# Mutating an antibody Fv against a DUF4286 domain-containing protein

The target was a DUF4286 domain-containing protein from Candidatus Melainabacteria.

Target sequence: MLVYEVNLEVKEEAKFAFAGWLPGHIDQMLKFEGFKAAQWFFRNHEEEEREPDGTQLWTIQYIVESKDNLETYLKRHAPKMREEALTKFGDKFKASRRVLHLLSVAGADFGD

Starting Fv, with each chain numbered sequentially: VH: QVQLVESGPGRVKPSQTLSLTCTVSGDSVSNDDYFWNWIRQPAGKELEWIGRIDSDESKFYNPSLKSRVTISVDRSKNEFSLTLNSVTAADTAVYFCGRNSIETGTDYWGQGTLVTVSS VL: AIQMTQSPSTLSASVGDRVTITCRASQDILSFLAWYQQKPGKAPKLLIYDATKLQSGVPTRFSGSGSGTEFTLTISSLQPDDFASYYCQQLLGAWTFGRGTKVEIK

Predicted complex (target, then binder):
Amino acid sequence: MLVYEVNLEVKEEAKFAFAGWLPGHIDQMLKFEGFKAAQWFFRNHEEEEREPDGTQLWTIQYIVESKDNLETYLKRHAPKMREEALTKFGDKFKASRRVLHLLSVAGADFGD
Amino acid sequence: QVQLVESGPGRVKPSQTLSLTCTVSGDSVSNDDYFWNWIRQPAGKELEWIGRIDSDESKFYNPSLKSRVTISVDRSKNEFSLTLNSVTAADTAVYFCGRNSIETGTDYWGQGTLVTVSS
Amino acid sequence: AIQMTQSPSTLSASVGDRVTITCRASQDILSFLAWYQQKPGKAPKLLIYDATKLQSGVPTRFSGSGSGTEFTLTISSLQPDDFASYYCQQLLGAWTFGRGTKVEIK
């Protein structure tokens, strides 16, 4: 199990258009083999010790079943999915990505 | 002046398909600034968003209805449509079409059309 | 799905009263919230967008406040035209509405 994490900096003037587009984009991502769930977060500039810079800080974490699933996505689908965002929003956002590999889960049941 | 008008049958039998059309004037369903959405309201109950379609024909549906819903656009007629399959009495409601942006919410609404699901 | 808890469900008031209606979101929705007015037999009318911004043509006695999880619609001095139902709507993710507040004449 891994997390494919997409970190977005969205210019304030594009936040509404991006927020309107993003849920449908996430639904498309979840159709890829092994992509099981997604969570959309905002990040607070102050909590990250960043100065306000006219952007919204958003993170999408995709839960991906296997490394093979993610590699298939990255090789076969990611260029098109990234191009869709670039075509629609141009220079109004920046994206960075990282992959998190689960080592262990600790604590009580997350449902309770 | 933007105007939206719902049309379709007022009564649908259980297990059949509900189909509605929204005719748009004063704006284009191809306008990149907006989504075109369907909302319903059962008598005395809350508004329920059904789904939306954008100018690129990207669709996003209410998860509770997703398996039964299709929204489509006819650019030549400047219309968008709702199809809801396998209806029950719980689908009896006034159905509104609307123009929406995330910033403004739904700024233009149709007047609404009552659809009754009964034998 | 993001749940919107709207209170009160019914509010009795007189012309000239200050009216306050509250919506609470089940999670942080930033400012992605709209307020609507609906009269019987009619479609809703947009009042407030982006939580605090007044829609064009809406009287200045209407105002919105809040962000995150708690939001308020205020009518500073209730007028006869304001007896109606009011709904909040969140616009983050799959859109959901509050159950409404009916403002009735006392």

Every structure and outcome here is a computer prediction of binding, and none was measured in the lab.

Mutant 1. Changing heavy arginine 52 to serine ranked far lower than the starting design. From CDR-H2, the arginine had made a hydrogen bond to the backbone of target Gly20, a helix residue. Serine is probably too short to span that gap, although the mutant could not be placed on the target reliably enough to tell. The starting sequence remained the working design.

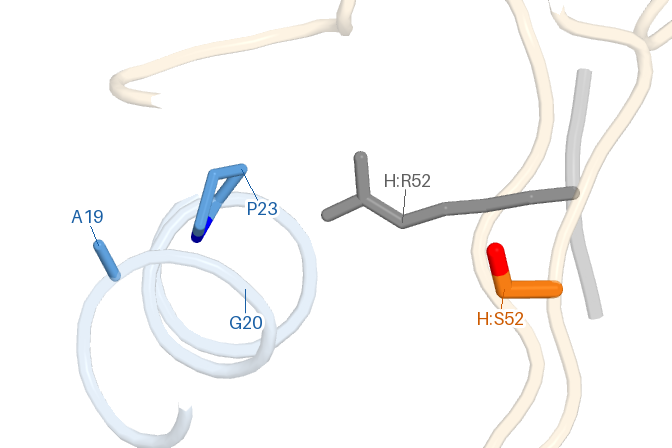
Heavy arginine 52 to serine beside target Ala19, Gly20 and Pro23, with the old side chain in gray, the new one in orange and target residues in blue. These views use one predicted model apiece and draw its polar contacts as dashes; the text goes by what most predictions agree on, which may be fewer bonds.

Mutant 2. Light leucine 91 to asparagine, in CDR-L3, was predicted to be helpful. The leucine had no consistent contact with the target, and the asparagine only grazed target Phe16. More changed in the heavy chain: Ile102 left target Phe16 and Gly20 to lie against target Ala17, forming a backbone-to-backbone hydrogen bond with it. Heavy Glu103 also left target Phe16, while heavy Arg52 settled against target Gly20. The benefit may therefore have been indirect, through a reseating of CDR-H3. This mutant became the working design.

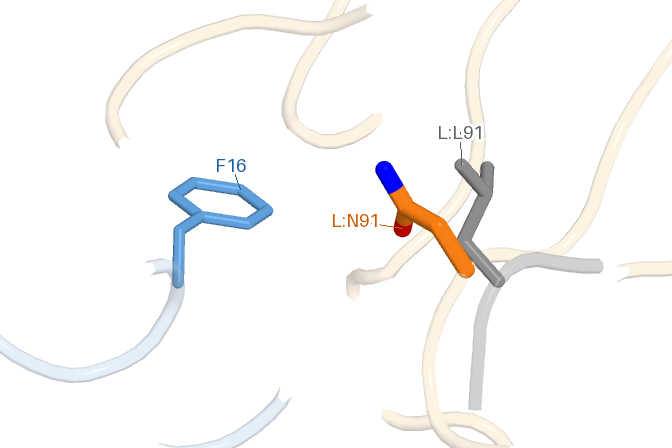
Light leucine 91 to asparagine, shown with target Phe16.

Mutant 3. Light phenylalanine 32 to glycine dropped the design far down the ranking. The CDR-L1 ring had rested against target Lys15, Phe16 and Ala19. Without it, the Fv took a different pose, in which the glycine merely brushed target Glu13 and Lys92. The ring seemed to help anchor the light chain on this patch.

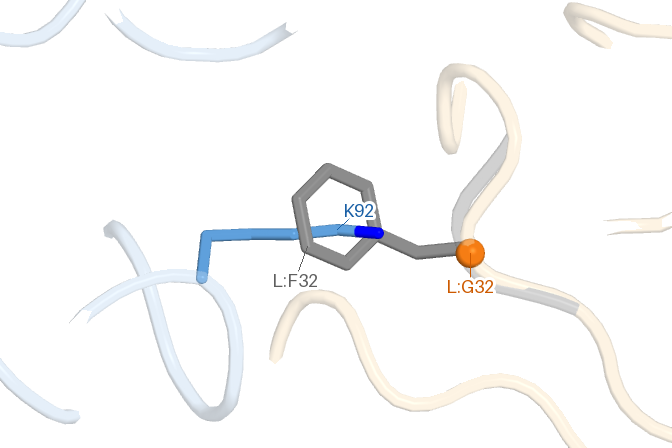
Light phenylalanine 32 to glycine, with target Lys92 drawn and the old binder overlaid on the new pose.

Mutant 4. Heavy phenylalanine 35 to glutamine, in CDR-H1, ranked lower. The ring had covered target Gly20, whereas the glutamine hydrogen-bonded to that residue's backbone, and light Phe32 picked up target Trp58. Glycine leaves a flat patch on a helix, and a polar bond there apparently did not make up for the loss of nonpolar cover.

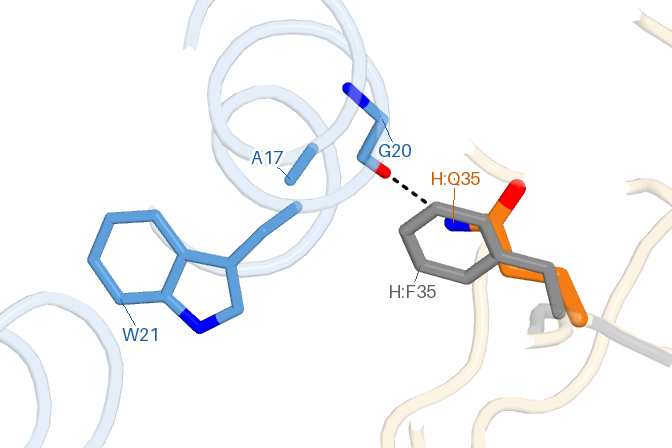
Heavy phenylalanine 35 to glutamine near target Ala17, Gly20 and Trp21.

Mutant 5. The prediction for heavy phenylalanine 60 to glutamine was that it would be very harmful. This CDR-H2 ring had stretched along a helix over target Pro23, Gly24 and Asp27, and glutamine kept only the proline contact. Light Phe32 again gained target Trp58, to no avail. A flexible, polar side chain was probably a poor substitute for a broad, flat one.

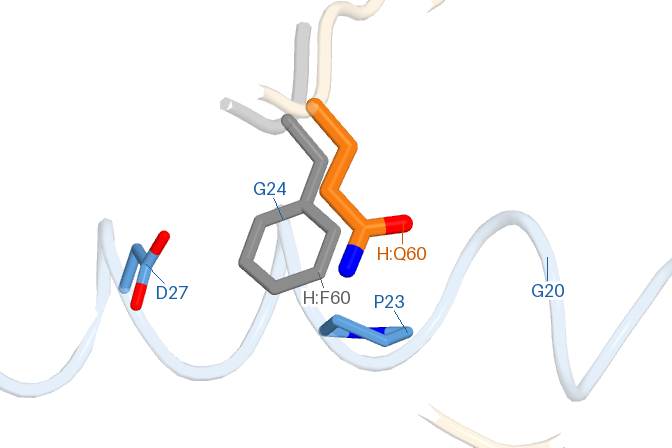
Heavy phenylalanine 60 to glutamine alongside target Gly20, Pro23, Gly24 and Asp27.

Mutant 6. With heavy serine 58 to asparagine, the design ranked higher. The CDR-H2 serine had hardly reached target Trp21, but the asparagine sat against both that residue and target Gly24. Heavy Phe35 also came into contact with target Trp21. The slightly longer side chain likely filled spare room beside the helix while staying polar. The mutation joined light Asn91 in the working design.

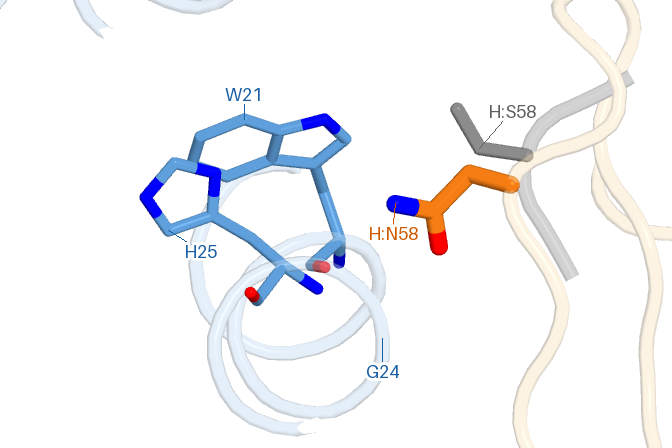
Heavy serine 58 to asparagine with target Trp21, Gly24 and His25.

Mutant 7. Heavy phenylalanine 60 to leucine ranked far lower than the working design. Like glutamine, leucine held on to target Pro23 but lost target Gly24 and Asp27. The losses spread, too: heavy Phe35 and Asn58 came away from target Trp21, and heavy Arg52 no longer lay against target Gly20. Since polar and aliphatic replacements both fared badly, the size and shape of the ring seemed to matter beyond its hydrophobicity.

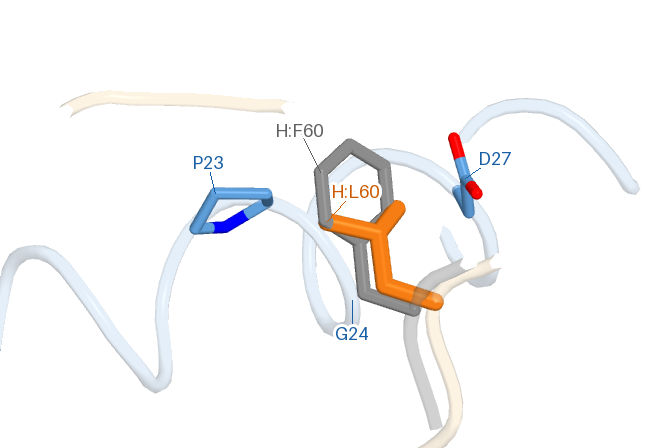
Heavy phenylalanine 60 to leucine beside target Pro23, Gly24 and Asp27.

Mutant 8. Light leucine 30 to lysine, in CDR-L1, was predicted to be strongly harmful. The lysine preserved the leucine's contact with Phe42 on a target strand and added a hydrogen bond to target Asn44, but the pose shifted. A charged group may have been awkward next to this aromatic surface, with the new bond coming at the expense of the overall fit.

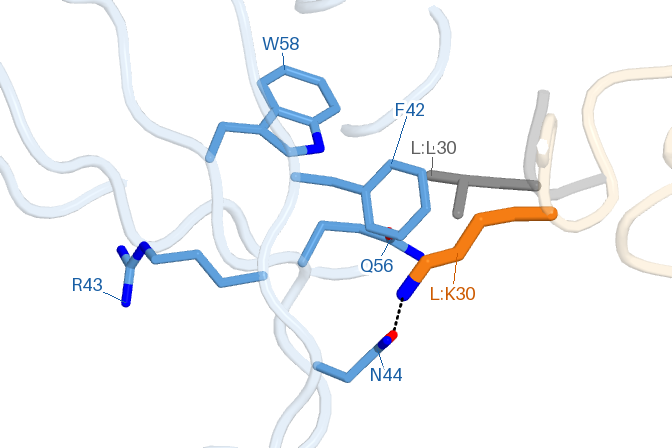
Light leucine 30 to lysine among target Phe42, Arg43, Asn44, Gln56 and Trp58.

Mutant 9. Reversing a charge with light aspartate 50 to lysine ranked much lower. The CDR-L2 aspartate had formed a salt bridge with target Lys15 and touched target Phe16. Lysine kept the Phe16 contact but lost the bridge, presumably leaving like charges near each other. Heavy Asn58 gained a hydrogen bond to target Gln28, and heavy Glu103 met target Phe16 and Ala17. Against that, heavy Asp54 lost its salt bridge to target Lys88, and heavy Phe35 and Arg52 lost their close fit with target Trp21 and Gly20, respectively.

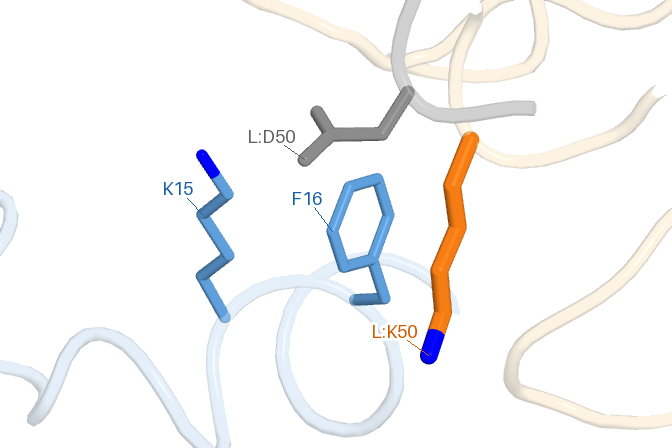
Light aspartate 50 to lysine next to target Lys15 and Phe16.

Mutant 10. Heavy phenylalanine 35 to leucine was predicted to be harmless, ranking about level with the working design. Leucine still covered target Gly20, though it no longer reached target Trp21. Taken with the glutamine result, this suggested that the position needed a nonpolar side chain but not necessarily a ring. With no clear gain, the working design kept its phenylalanine.

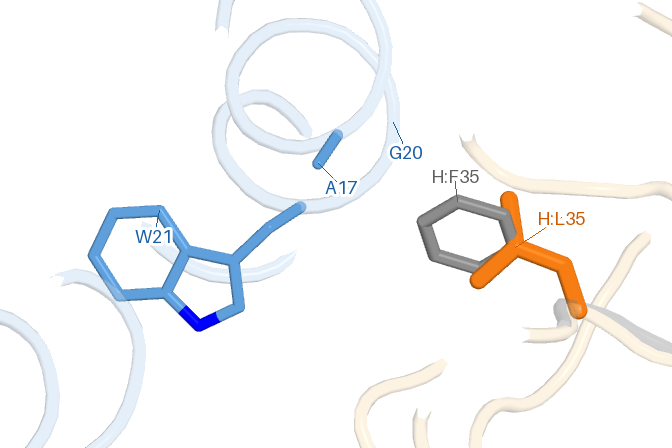
Heavy phenylalanine 35 to leucine near target Ala17, Gly20 and Trp21.

Mutant 11. Light phenylalanine 32 to valine ranked lower. In the working design the ring touched target Lys15, Phe16, Ala19 and Trp58, of which valine retained Phe16 and Ala19. Elsewhere, hydrogen bonds appeared from the heavy Asp32 backbone to target Lys88 and from heavy Asn58 to target Glu84. However, heavy Asp56 came close to the like charge of that glutamate, heavy Asp54 lost its bridge to target Lys88, and heavy Arg52 and Asn58 no longer rested on target Gly20 and Trp21, respectively. The drop was milder than with glycine, so a small hydrophobic group perhaps did part of the ring's job.

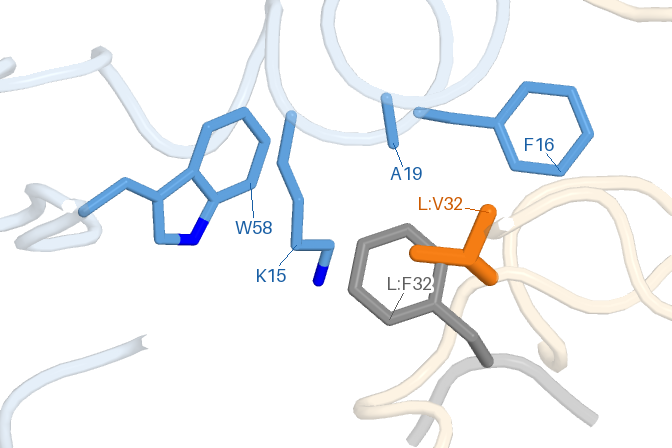
Light phenylalanine 32 to valine with target Lys15, Phe16, Ala19 and Trp58.

Mutant 12. Light aspartate 50 to glycine was predicted to do considerable harm. The salt bridge to target Lys15 vanished, contact with target Phe16 became marginal, and heavy Asn58 slipped off target Trp21. Glycine carries no charge, so repulsion was evidently not needed for a steep fall at this position.

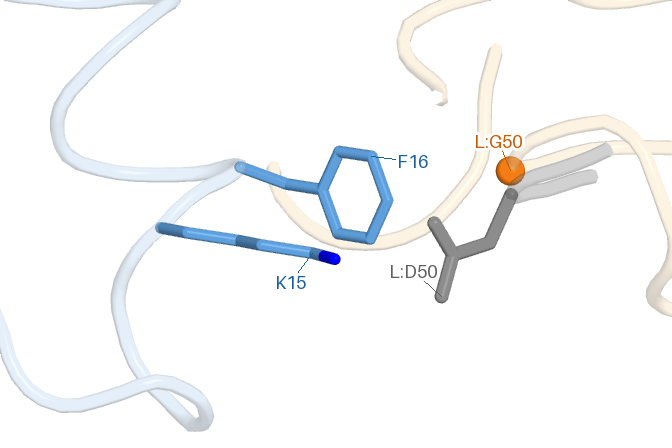
Light aspartate 50 to glycine beside target Lys15 and Phe16.

Mutant 13. Changing light aspartate 50 to leucine also ranked far lower. No dependable pose emerged, so the leucine's contacts could not be read. Leucine is close to aspartate in shape and might have suited target Phe16, but it cannot form a salt bridge with target Lys15. Together, the lysine, glycine and leucine results pointed to the negative charge as the likely requirement.

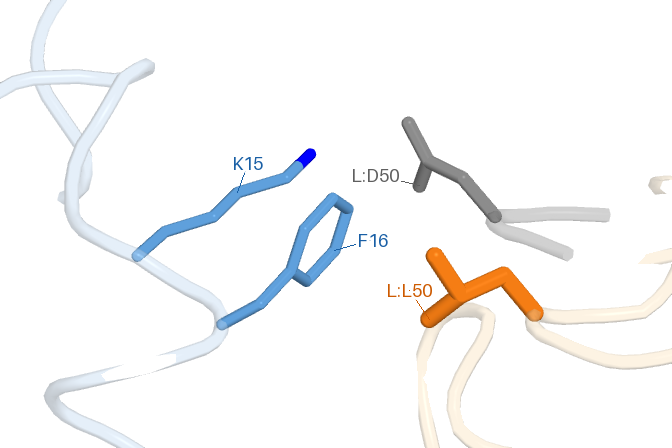
Light aspartate 50 to leucine, shown with target Lys15 and Phe16.

Mutant 14. For light serine 31 to leucine, in CDR-L1, the result was a much lower rank. The serine had hydrogen-bonded to target Lys15, which the leucine only skimmed. Here too, that lysine appeared to prefer a polar partner, and a bulkier hydrocarbon had nothing to offer its charged tip.

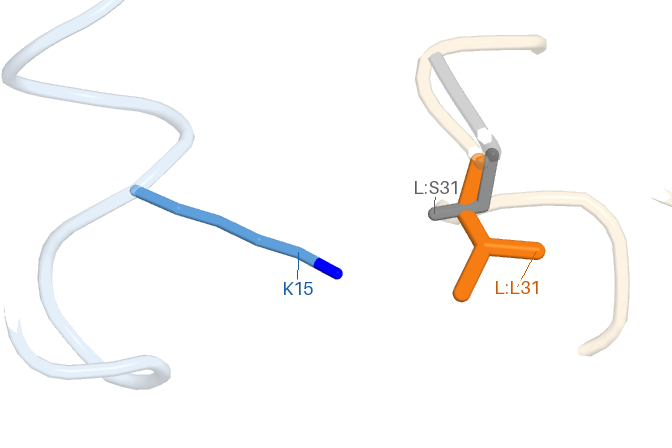
Light serine 31 to leucine next to target Lys15.

Mutant 15. Light glycine 93 to tryptophan, in CDR-L3, was predicted to be harmful. The glycine had made only faint contact with target Pro23 and Trp40, whereas tryptophan pressed against both and reached target Ile26 as well. Meanwhile, heavy Arg52 lost its snug fit against target Gly20. The contacts do not readily explain the drop, though the loop may have depended on glycine's small size or flexibility.

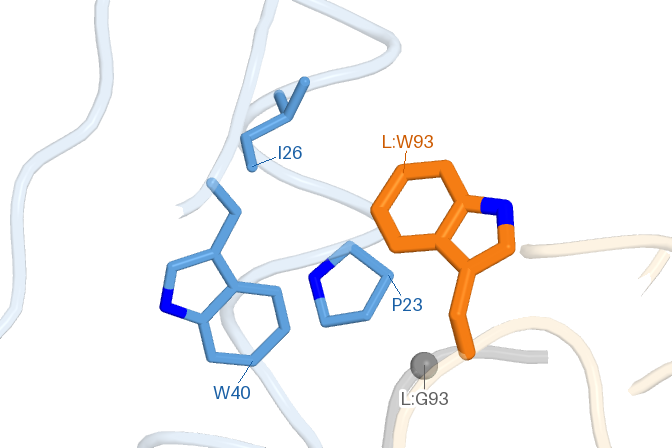
Light glycine 93 to tryptophan among target Pro23, Ile26 and Trp40.

The best design overall was mutant 6, which combined light leucine 91 to asparagine with heavy serine 58 to asparagine. It ranked far higher than the start, and its interface was predicted with moderate confidence.

Final Fv: VH: QVQLVESGPGRVKPSQTLSLTCTVSGDSVSNDDYFWNWIRQPAGKELEWIGRIDSDENKFYNPSLKSRVTISVDRSKNEFSLTLNSVTAADTAVYFCGRNSIETGTDYWGQGTLVTVSS VL: AIQMTQSPSTLSASVGDRVTITCRASQDILSFLAWYQQKPGKAPKLLIYDATKLQSGVPTRFSGSGSGTEFTLTISSLQPDDFASYYCQQNLGAWTFGRGTKVEIK

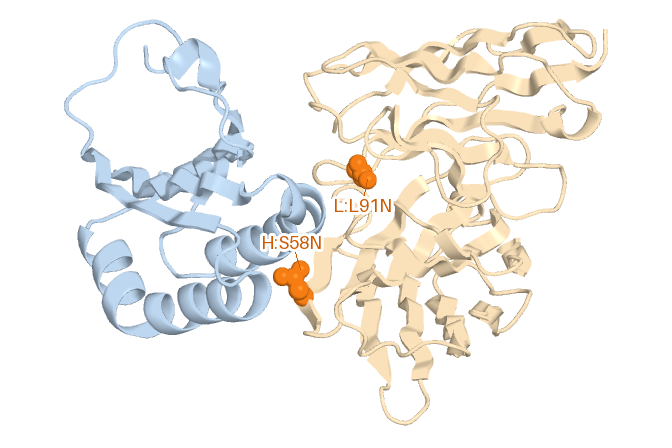
The whole final complex, with the target in pale blue, the binder in pale orange and the side chains of light Asn91 and heavy Asn58 as orange spheres.

For this target, the predictions favored a heavy chain that lay closely along the helical surface from target Gly20 to Asp27. That meant an aromatic ring at heavy 60, arginine at heavy 52 to reach the target backbone, asparagine at heavy 58, and a nonpolar residue at heavy 35, either phenylalanine or leucine. The final model also had salt bridges from heavy Asp54 and Asp56 to target Lys88 and from heavy Lys66 to target Asp27, though no mutant tested them directly.

On the light chain, the predictions favored aspartate at 50 and serine at 31 as partners for target Lys15, phenylalanine at 32 against target Phe16 and its neighbors, leucine at 30 on target Phe42, and asparagine at 91. They argued against replacing the rings at light 32 and heavy 60 with smaller groups, shortening heavy 52, removing the polar partners of target Lys15, or putting lysine at light 30 or tryptophan at light 93. An extra hydrogen bond or a larger contact patch was not enough when it disturbed the existing fit.